# A minibinder against bis(5'-nucleosyl)-tetraphosphatase [asymmetrical]

The target was bis(5'-nucleosyl)-tetraphosphatase [asymmetrical].

Target sequence: METSAGVVLVNFGSVLLLQHPGGGHWDFPKGHIEEGESYEESALRELSEESGISDARIIDGFRERTEYTYTRKGRERNKQVFWFIAQTEVMSVTLSHEHEQYAWLEWDAADERLTHEGPRRVLRAAQTWLNEHNLS

Starting binder sequence: RAALTPDMTLDEVWRELRRLYLEAPPDSPADRAVFRQQRSLIVVGGSPEAEARARDAIYEIAARYLQ

The two are predicted to dock like this:
Amino acid sequence: METSAGVVLVNFGSVLLLQHPGGGHWDFPKGHIEEGESYEESALRELSEESGISDARIIDGFRERTEYTYTRKGRERNKQVFWFIAQTEVMSVTLSHEHEQYAWLEWDAADERLTHEGPRRVLRAAQTWLNEHNLS
Amino acid sequence: RAALTPDMTLDEVWRELRRLYLEAPPDSPADRAVFRQQRSLIVVGGSPEAEARARDAIYEIAARYLQ
Repeated sequence: METSAGVVLVNFGSVLLLQHPGGGHWDFPKGHIEEGESYEESALRELSEESGISDARIIDGFRERTEYTYTRKGRERNKQVFWFIAQTEVMSVTLSHEHEQYAWLEWDAADERLTHEGPRRVLRAAQTWLNEHNLS
Repeated sequence: RAALTPDMTLDEVWRELRRLYLEAPPDSPADRAVFRQQRSLIVVGGSPEAEARARDAIYEIAARYLQ
């Protein structure tokens, strides 16, 4: 099982999405977990590496998981991502070479911009959770 | 009360807009419409020009909110 961790990073009603190279798909910041880190720590490290944002903080009480199966050379492979909500007041992003653009988008625009169903489901879950806890 | 200055950065105008909203949330349909317009902005980064456009757009929303 390939495992990654990522964040729905919220800043005043907007969330951060990153675009893959060559006009590629849009997704939340995420990356592979590392030995010796919690999943939250891995998510924040990947956020910092991909966006330059280092003063984000995880909100306690939200955790979501997506998974999908894909086939490579006739073998099924499983990938899962653990998702957290983080907050920041920093809007400026310094992209790594692995991403072409970034965008801060409100919830509806983010839903339209996200390419894959899994992250879109996570977006809706995060929005609902934040509303229920008066944190949106 | 707090004044916008022309040399504020993107982060500074964003934080100021958030502060203004939290102090006095919009209570008229017109004010809410202006704020929703801010929410439809796509802040696309990766170039100084894109960030300058985003900064200017947010600055104008904050200035209108102060009127």

All structures and binding outcomes described here were predicted by computation, and none was measured in an assay.

## The helices and the strand

The first design carried W14M+I42Y, in the binder's first helix and its strand, and computed binding went down sharply. W14 had hydrogen-bonded to target N11 and rested against target F12 and M91, while I42 had touched target L105. The variant could not be placed on the target with confidence, and either mutation could have been responsible.

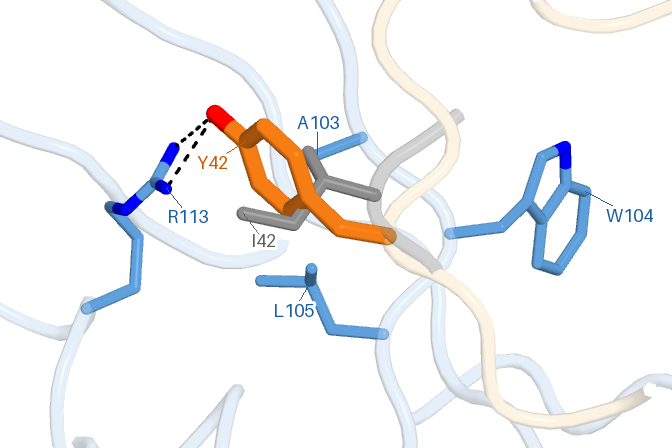
The I42Y site, with the old side chain in gray, the new one in orange, and target A103, W104, L105 and R113 in blue. Dashes in these pictures mark polar contacts in a single prediction; only those that persist from model to model count as bonds in the text.

D11N+E51R, in the first and third helices, made the starting binder far less likely to bind, by the model. D11 had hydrogen-bonded to target S92 and to the backbone of target M91 and S92, and E51 to target Y102. Disturbing these polar links may have been costly, but no reliable complex emerged to show which mattered.

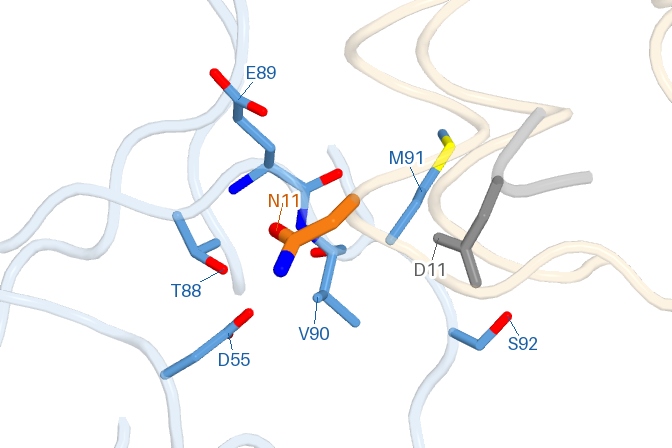
D11N, with the variant laid onto the earlier pose, near target V90, M91 and S92.

With E51N alone, computed binding went up. The shorter, neutral side chain kept the hydrogen bond to target Y102 and added one to the backbone of target V93. An amide can both donate and accept hydrogen bonds, which probably suited this site. Elsewhere, binder L10 met target S92 and binder S40 met target L105, while binder L17 left target F12. This design became the running best.

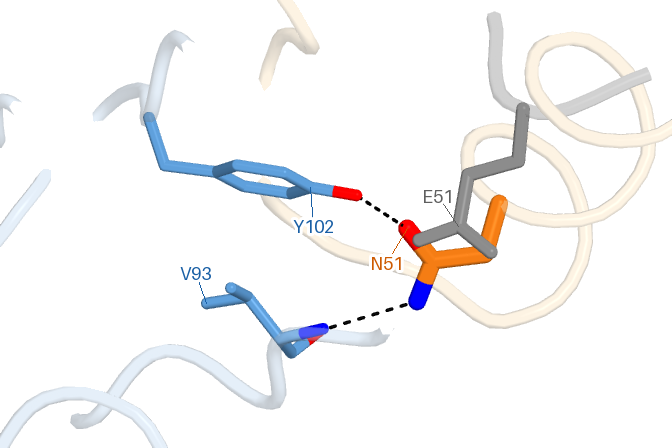
E51N beside target V93 and Y102.

S47T, in the loop after the strand, lowered computed binding and was set aside. Neither serine nor threonine held a lasting contact there, so any explanation was indirect. Binder Q38 gained hydrogen bonds to target F12 and S14, but binder F35 lost its contact with F12, R39 its bond to the F12 backbone, and S40 its contact with target L105.

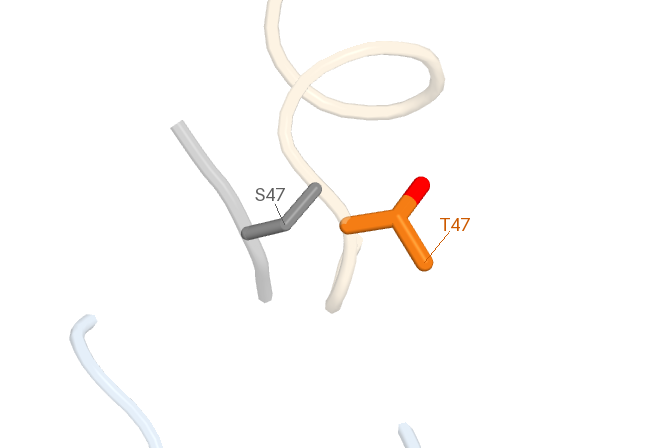
S47T, with no target residue near enough to be drawn.

The strand mutation V44P left the design much less likely to bind than the running best, by the model. Valine had lain against target Q101, and the proline variant had no dependable placement. Proline restricts the backbone and removes an amide hydrogen, a change that this sequence apparently did not accommodate.

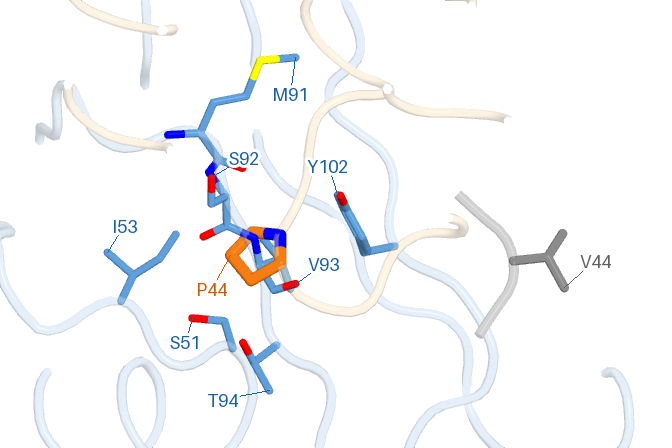
V44P, with the variant laid onto the earlier pose, near target S92, V93, T94 and Y102.

Computed binding rose with L41I+I42V, also in the strand. Like the leucine before it, I41 touched target M91 and paired backbone to backbone with target W104. V42 kept isoleucine's contact with target A103 and added target W26. Binder L17 returned to target F12, and binder N51 settled against target S92. Beta-branched residues favor extended backbones, so I41 may have steadied the strand, although neither mutation was tested alone. Both joined E51N in the running best.

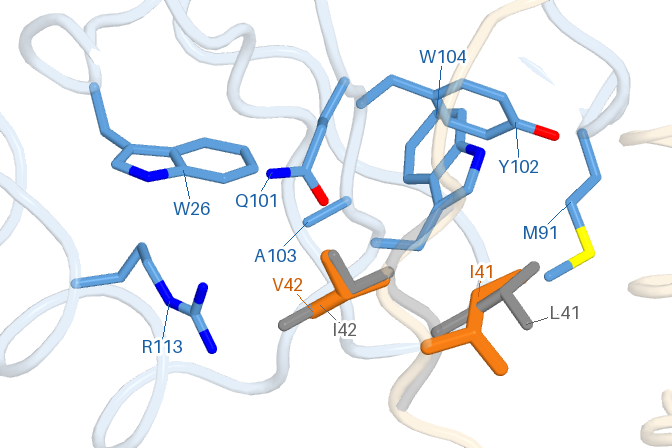
L41I+I42V among target W26, M91, A103 and W104.

A54F, in the third helix, sent computed binding far down. Alanine had only grazed target Y102, whereas the phenyl ring pressed against target M91, Y102 and W104. Meanwhile, binder L17 and R39 lost their packing against target F12, R39 met target E106, and binder S40 left target L105. The added bulk may have gained local contact at the expense of the wider fit.

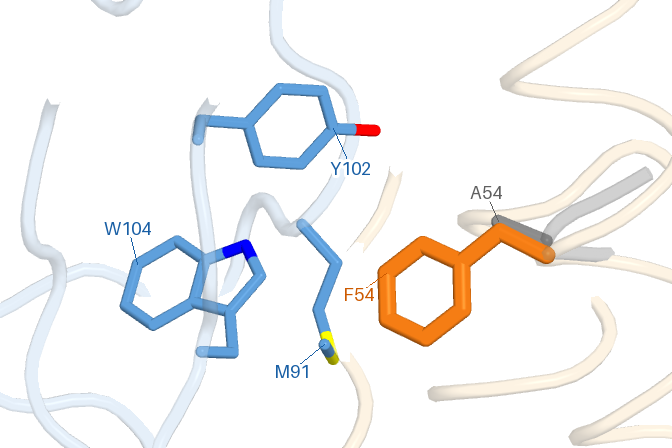
A54F beside target M91, Y102 and W104.

## The loops flanking the strand

By the model, S40D+V44E was far less likely to bind than the running best. S40, just before the strand, had touched target L105 and hydrogen-bonded to the backbone of target E106, and V44 had met target Q101. No trustworthy complex was predicted. Carboxylates are costly to remove from water, which might explain the result, but their separate effects were unknown.

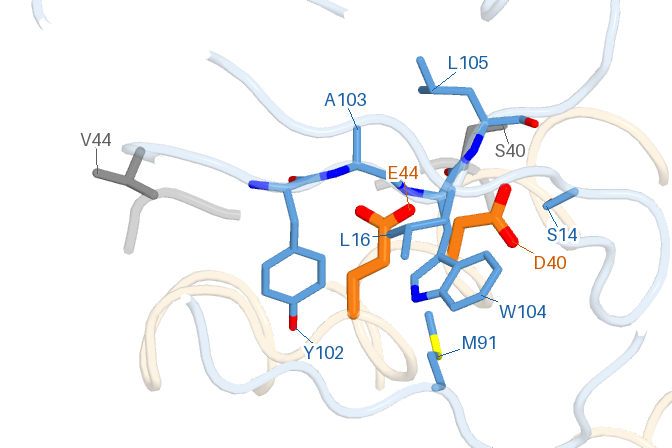
S40D+V44E, with the variant laid onto the earlier pose, near target Y102, A103, W104 and L105.

The next design carried S40M, and computed binding fell steeply. Methionine kept neither of serine's contacts, and the binder shifted on the target. Binder L17 and R39 came away from target F12, with R39 forming a salt bridge to target E106 instead. The position seemed to suit a small side chain able to hydrogen-bond to the target backbone.

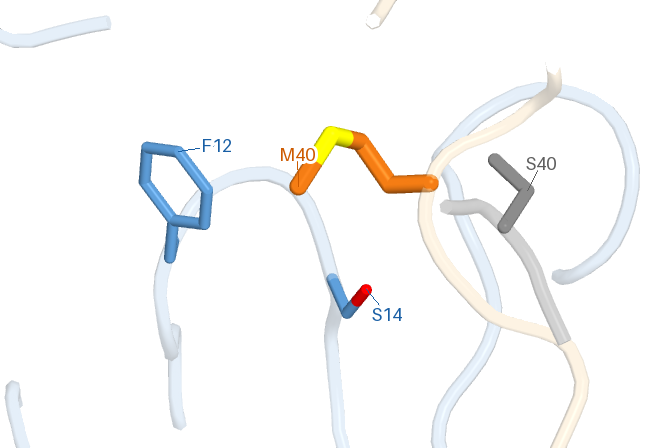
S40M, with the old binder laid onto the new pose, near target F12 and S14.

G45L, just past the strand, made binding much less likely, by the model. Glycine had formed a main-chain hydrogen bond with the backbone of target E100, and the leucine variant could not be positioned reliably. That close approach may have required glycine's small size or its unusual backbone freedom.

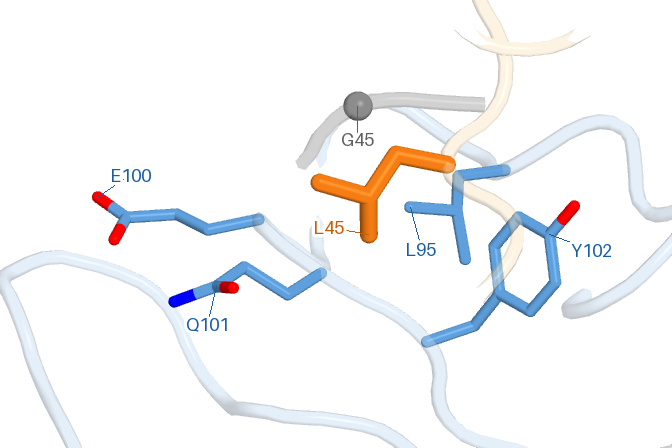
G45L, with the variant laid onto the earlier pose, near target L95, E100, Q101 and Y102.

## Around target F12, Q101 and Y102

With L17F+N51R, in the first and third helices, computed binding dropped a long way. F17 touched target F12 as leucine had, but R51 lost asparagine's contacts with target S92, V93 and Y102. Binder L10 also left target S92, and binder V42 left target W26. The contacts pointed toward position 51, though a contribution from L17F could not be excluded.

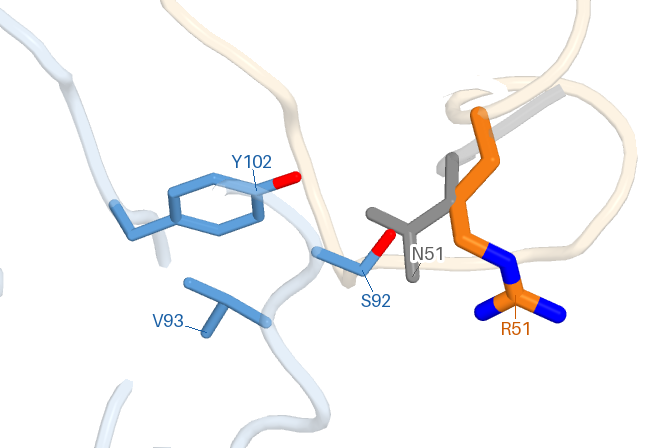
N51R beside target S92, V93 and Y102.

V44P, now made on the strand carrying L41I+I42V, raised computed binding and was carried into the running best. Proline lay against target Q101 just as valine had, and binder L17 lost its contact with target F12, so the contacts did not explain the gain. The same mutation had been strongly unfavorable before positions 41 and 42 changed. Proline's rigidity may have helped only when those neighbors set the strand in a compatible shape.

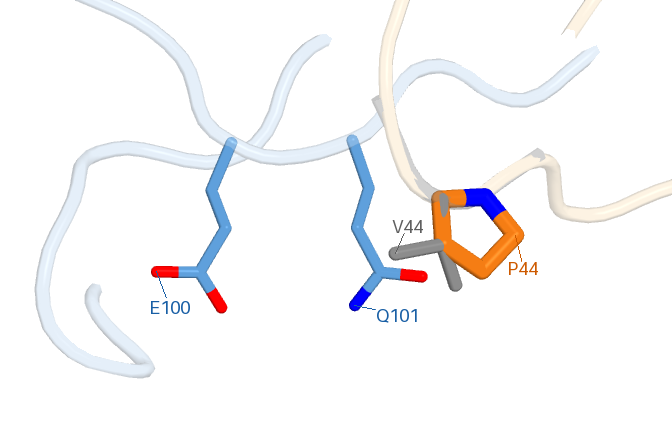
V44P beside target E100 and Q101.

W14N+D31L, in the first and second helices, gave a design less likely to bind, by the model. N14 still touched target M91 but lost tryptophan's contacts with target N11 and F12. Position 31 had no stable partner in either form. Contacts elsewhere rearranged, including a new salt bridge from binder R18 to target E89 and lost packing between binder R39 and target F12. Removal of the broad indole ring was a plausible cause, but it was not isolated.

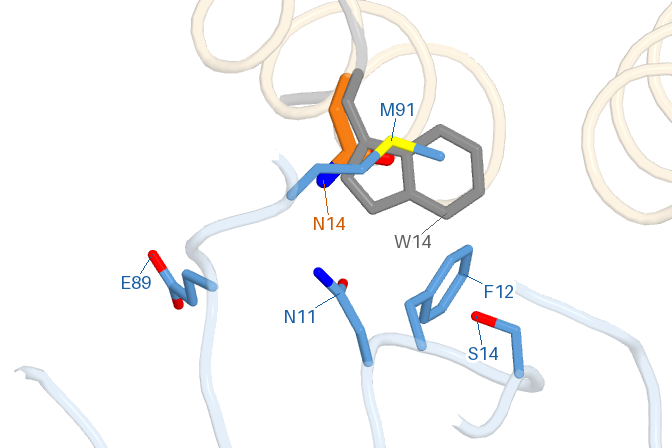
W14N among target N11, F12, S14, E89 and M91.

## The third helix

Computed binding went down with Y59I. Neither residue engaged the target consistently, and the contacts that changed were gains: the backbone of binder R39 hydrogen-bonded to target S14, and binder I41 leaned on target W104. These did not account for the decline, which may have arisen within the binder's own fold.

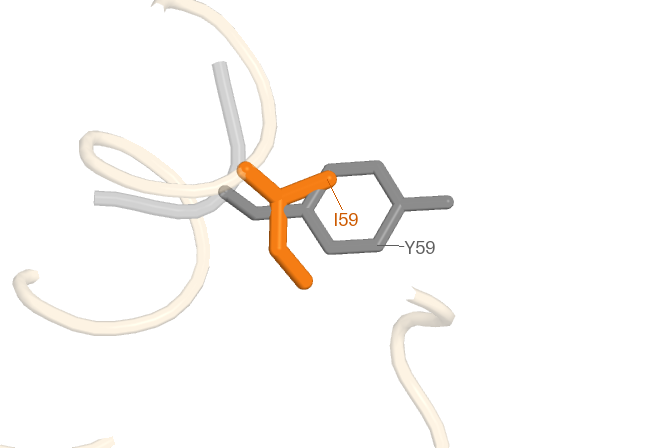
Y59I, with no target residue near enough to be drawn.

N51M was far less likely to bind than the running best, by the model. Methionine touched target S92 and Y102 but gave up the hydrogen bonds to Y102 and the target V93 backbone. Despite some new packing from the first helix, binder G46 lost its backbone bond to target L95, and binder I58 left target M91. Taken with the glutamate and arginine variants, this suggested that position 51 needed a short, well-placed hydrogen-bonding group.

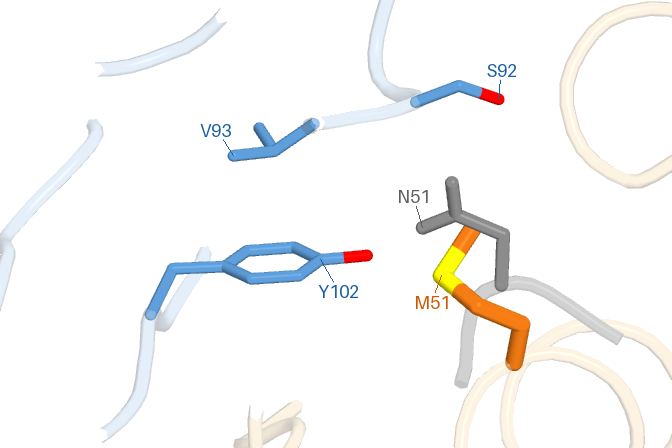
N51M beside target S92, V93 and Y102.

## The first helix and the interface rim

R18I, in the first helix, brought computed binding down sharply. Isoleucine still met target F12, as arginine had, and binder L22 joined it there, so lost contact was not an evident cause. Beta-branched residues are less comfortable in helices, and arginine's reach or charge may also have mattered.

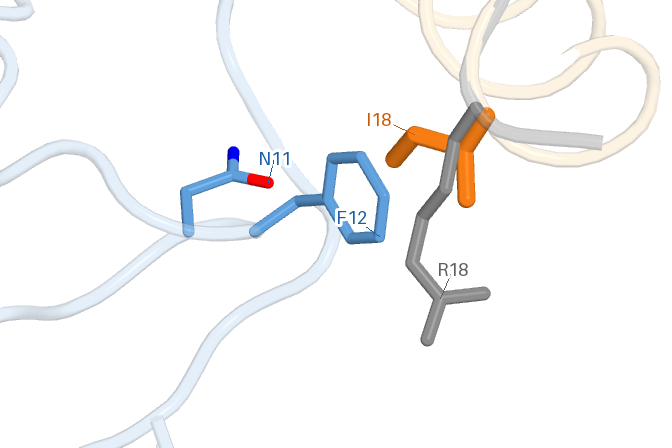
R18I beside target N11 and F12.

With R18M, computed binding went down relative to the running best, though less severely than with isoleucine. Again position 18 kept its contact with target F12 and binder L22 gained one, leaving the difference unexplained. Methionine resembles arginine's long, flexible stem but lacks its charged tip, so the two results hinted that both shape and charge counted.

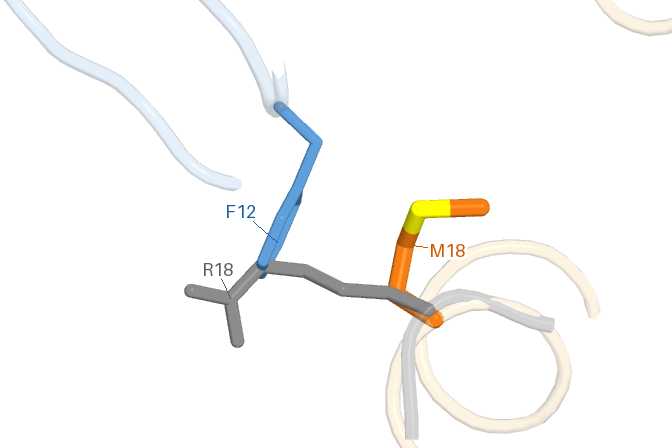
R18M beside target F12.

S47T+Y59I, in the loop after the strand and the third helix, made binding less likely, by the model. Position 47 only brushed target V93 before and after, and position 59 still had no regular partner. New contacts appeared from binder D11, R18 and R39 to target S92, E89 and S14, respectively, but these did not explain the decline. Each mutation had also been unfavorable alone.

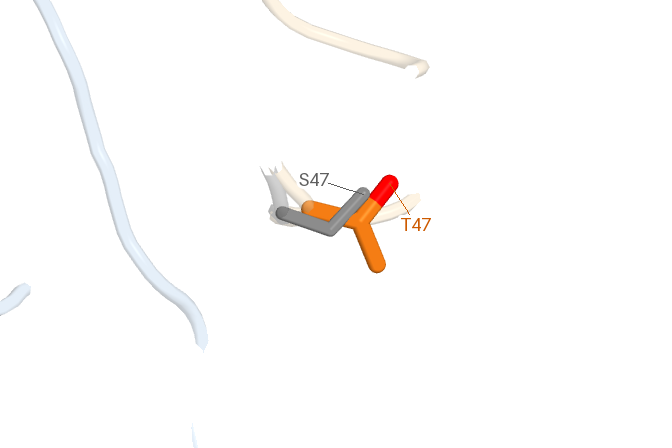
S47T, with no target residue near enough to be drawn.

## The interface as a whole

The best design overall carried L41I+I42V+V44P+E51N. By the model, it was far more likely to bind than the starting binder, and its interface was predicted with confidence.

Final binder sequence: RAALTPDMTLDEVWRELRRLYLEAPPDSPADRAVFRQQRSIVVPGGSPEANARARDAIYEIAARYLQ

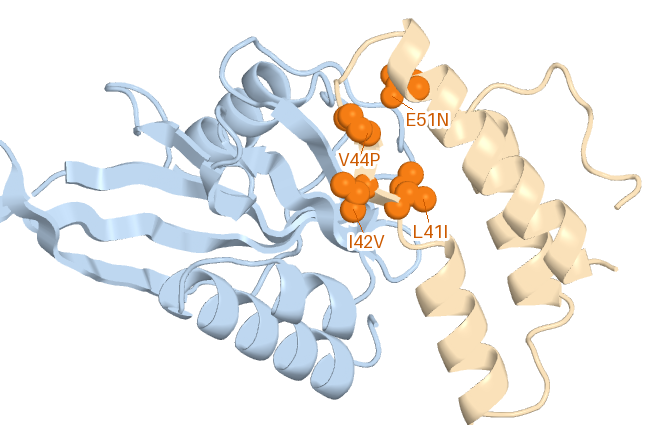
The whole final complex, with the target in pale blue, the binder in pale orange, and side chains that differ from the start as orange spheres.

The predictions favored an extended binder segment paired with the target's backbone: binder I41 with target W104, V43 with target Y102, G45 with target E100 and G46 with target L95. Compact, branched hydrophobic residues suited positions 41 to 43, flanked by a small polar serine at 40 and glycine at 45. Proline at 44 helped only alongside I41 and V42.

Target F12 and M91 were the main hydrophobic anchors. Binder W14 bridged them, with binder R18, Y21, F35 and R39 around F12, and binder L10, I41 and I58 around M91. Short polar side chains served the adjoining target surface, with binder D11 bonding to target M91 and S92, and binder N51 to target V93 and Y102. Several of these positions were never varied alone, so their roles rested mainly on modelled contacts.

The predictions disfavored bulk at binder positions 40, 45 and 54, longer side chains at 51, and hydrophobic replacements for R18. Every design that replaced binder W14, D11, S47 or Y59 also fared worse. Added contacts alone were a poor guide to computed binding, which improved with modest changes that kept the anchors covered and the hydrogen bonds in place.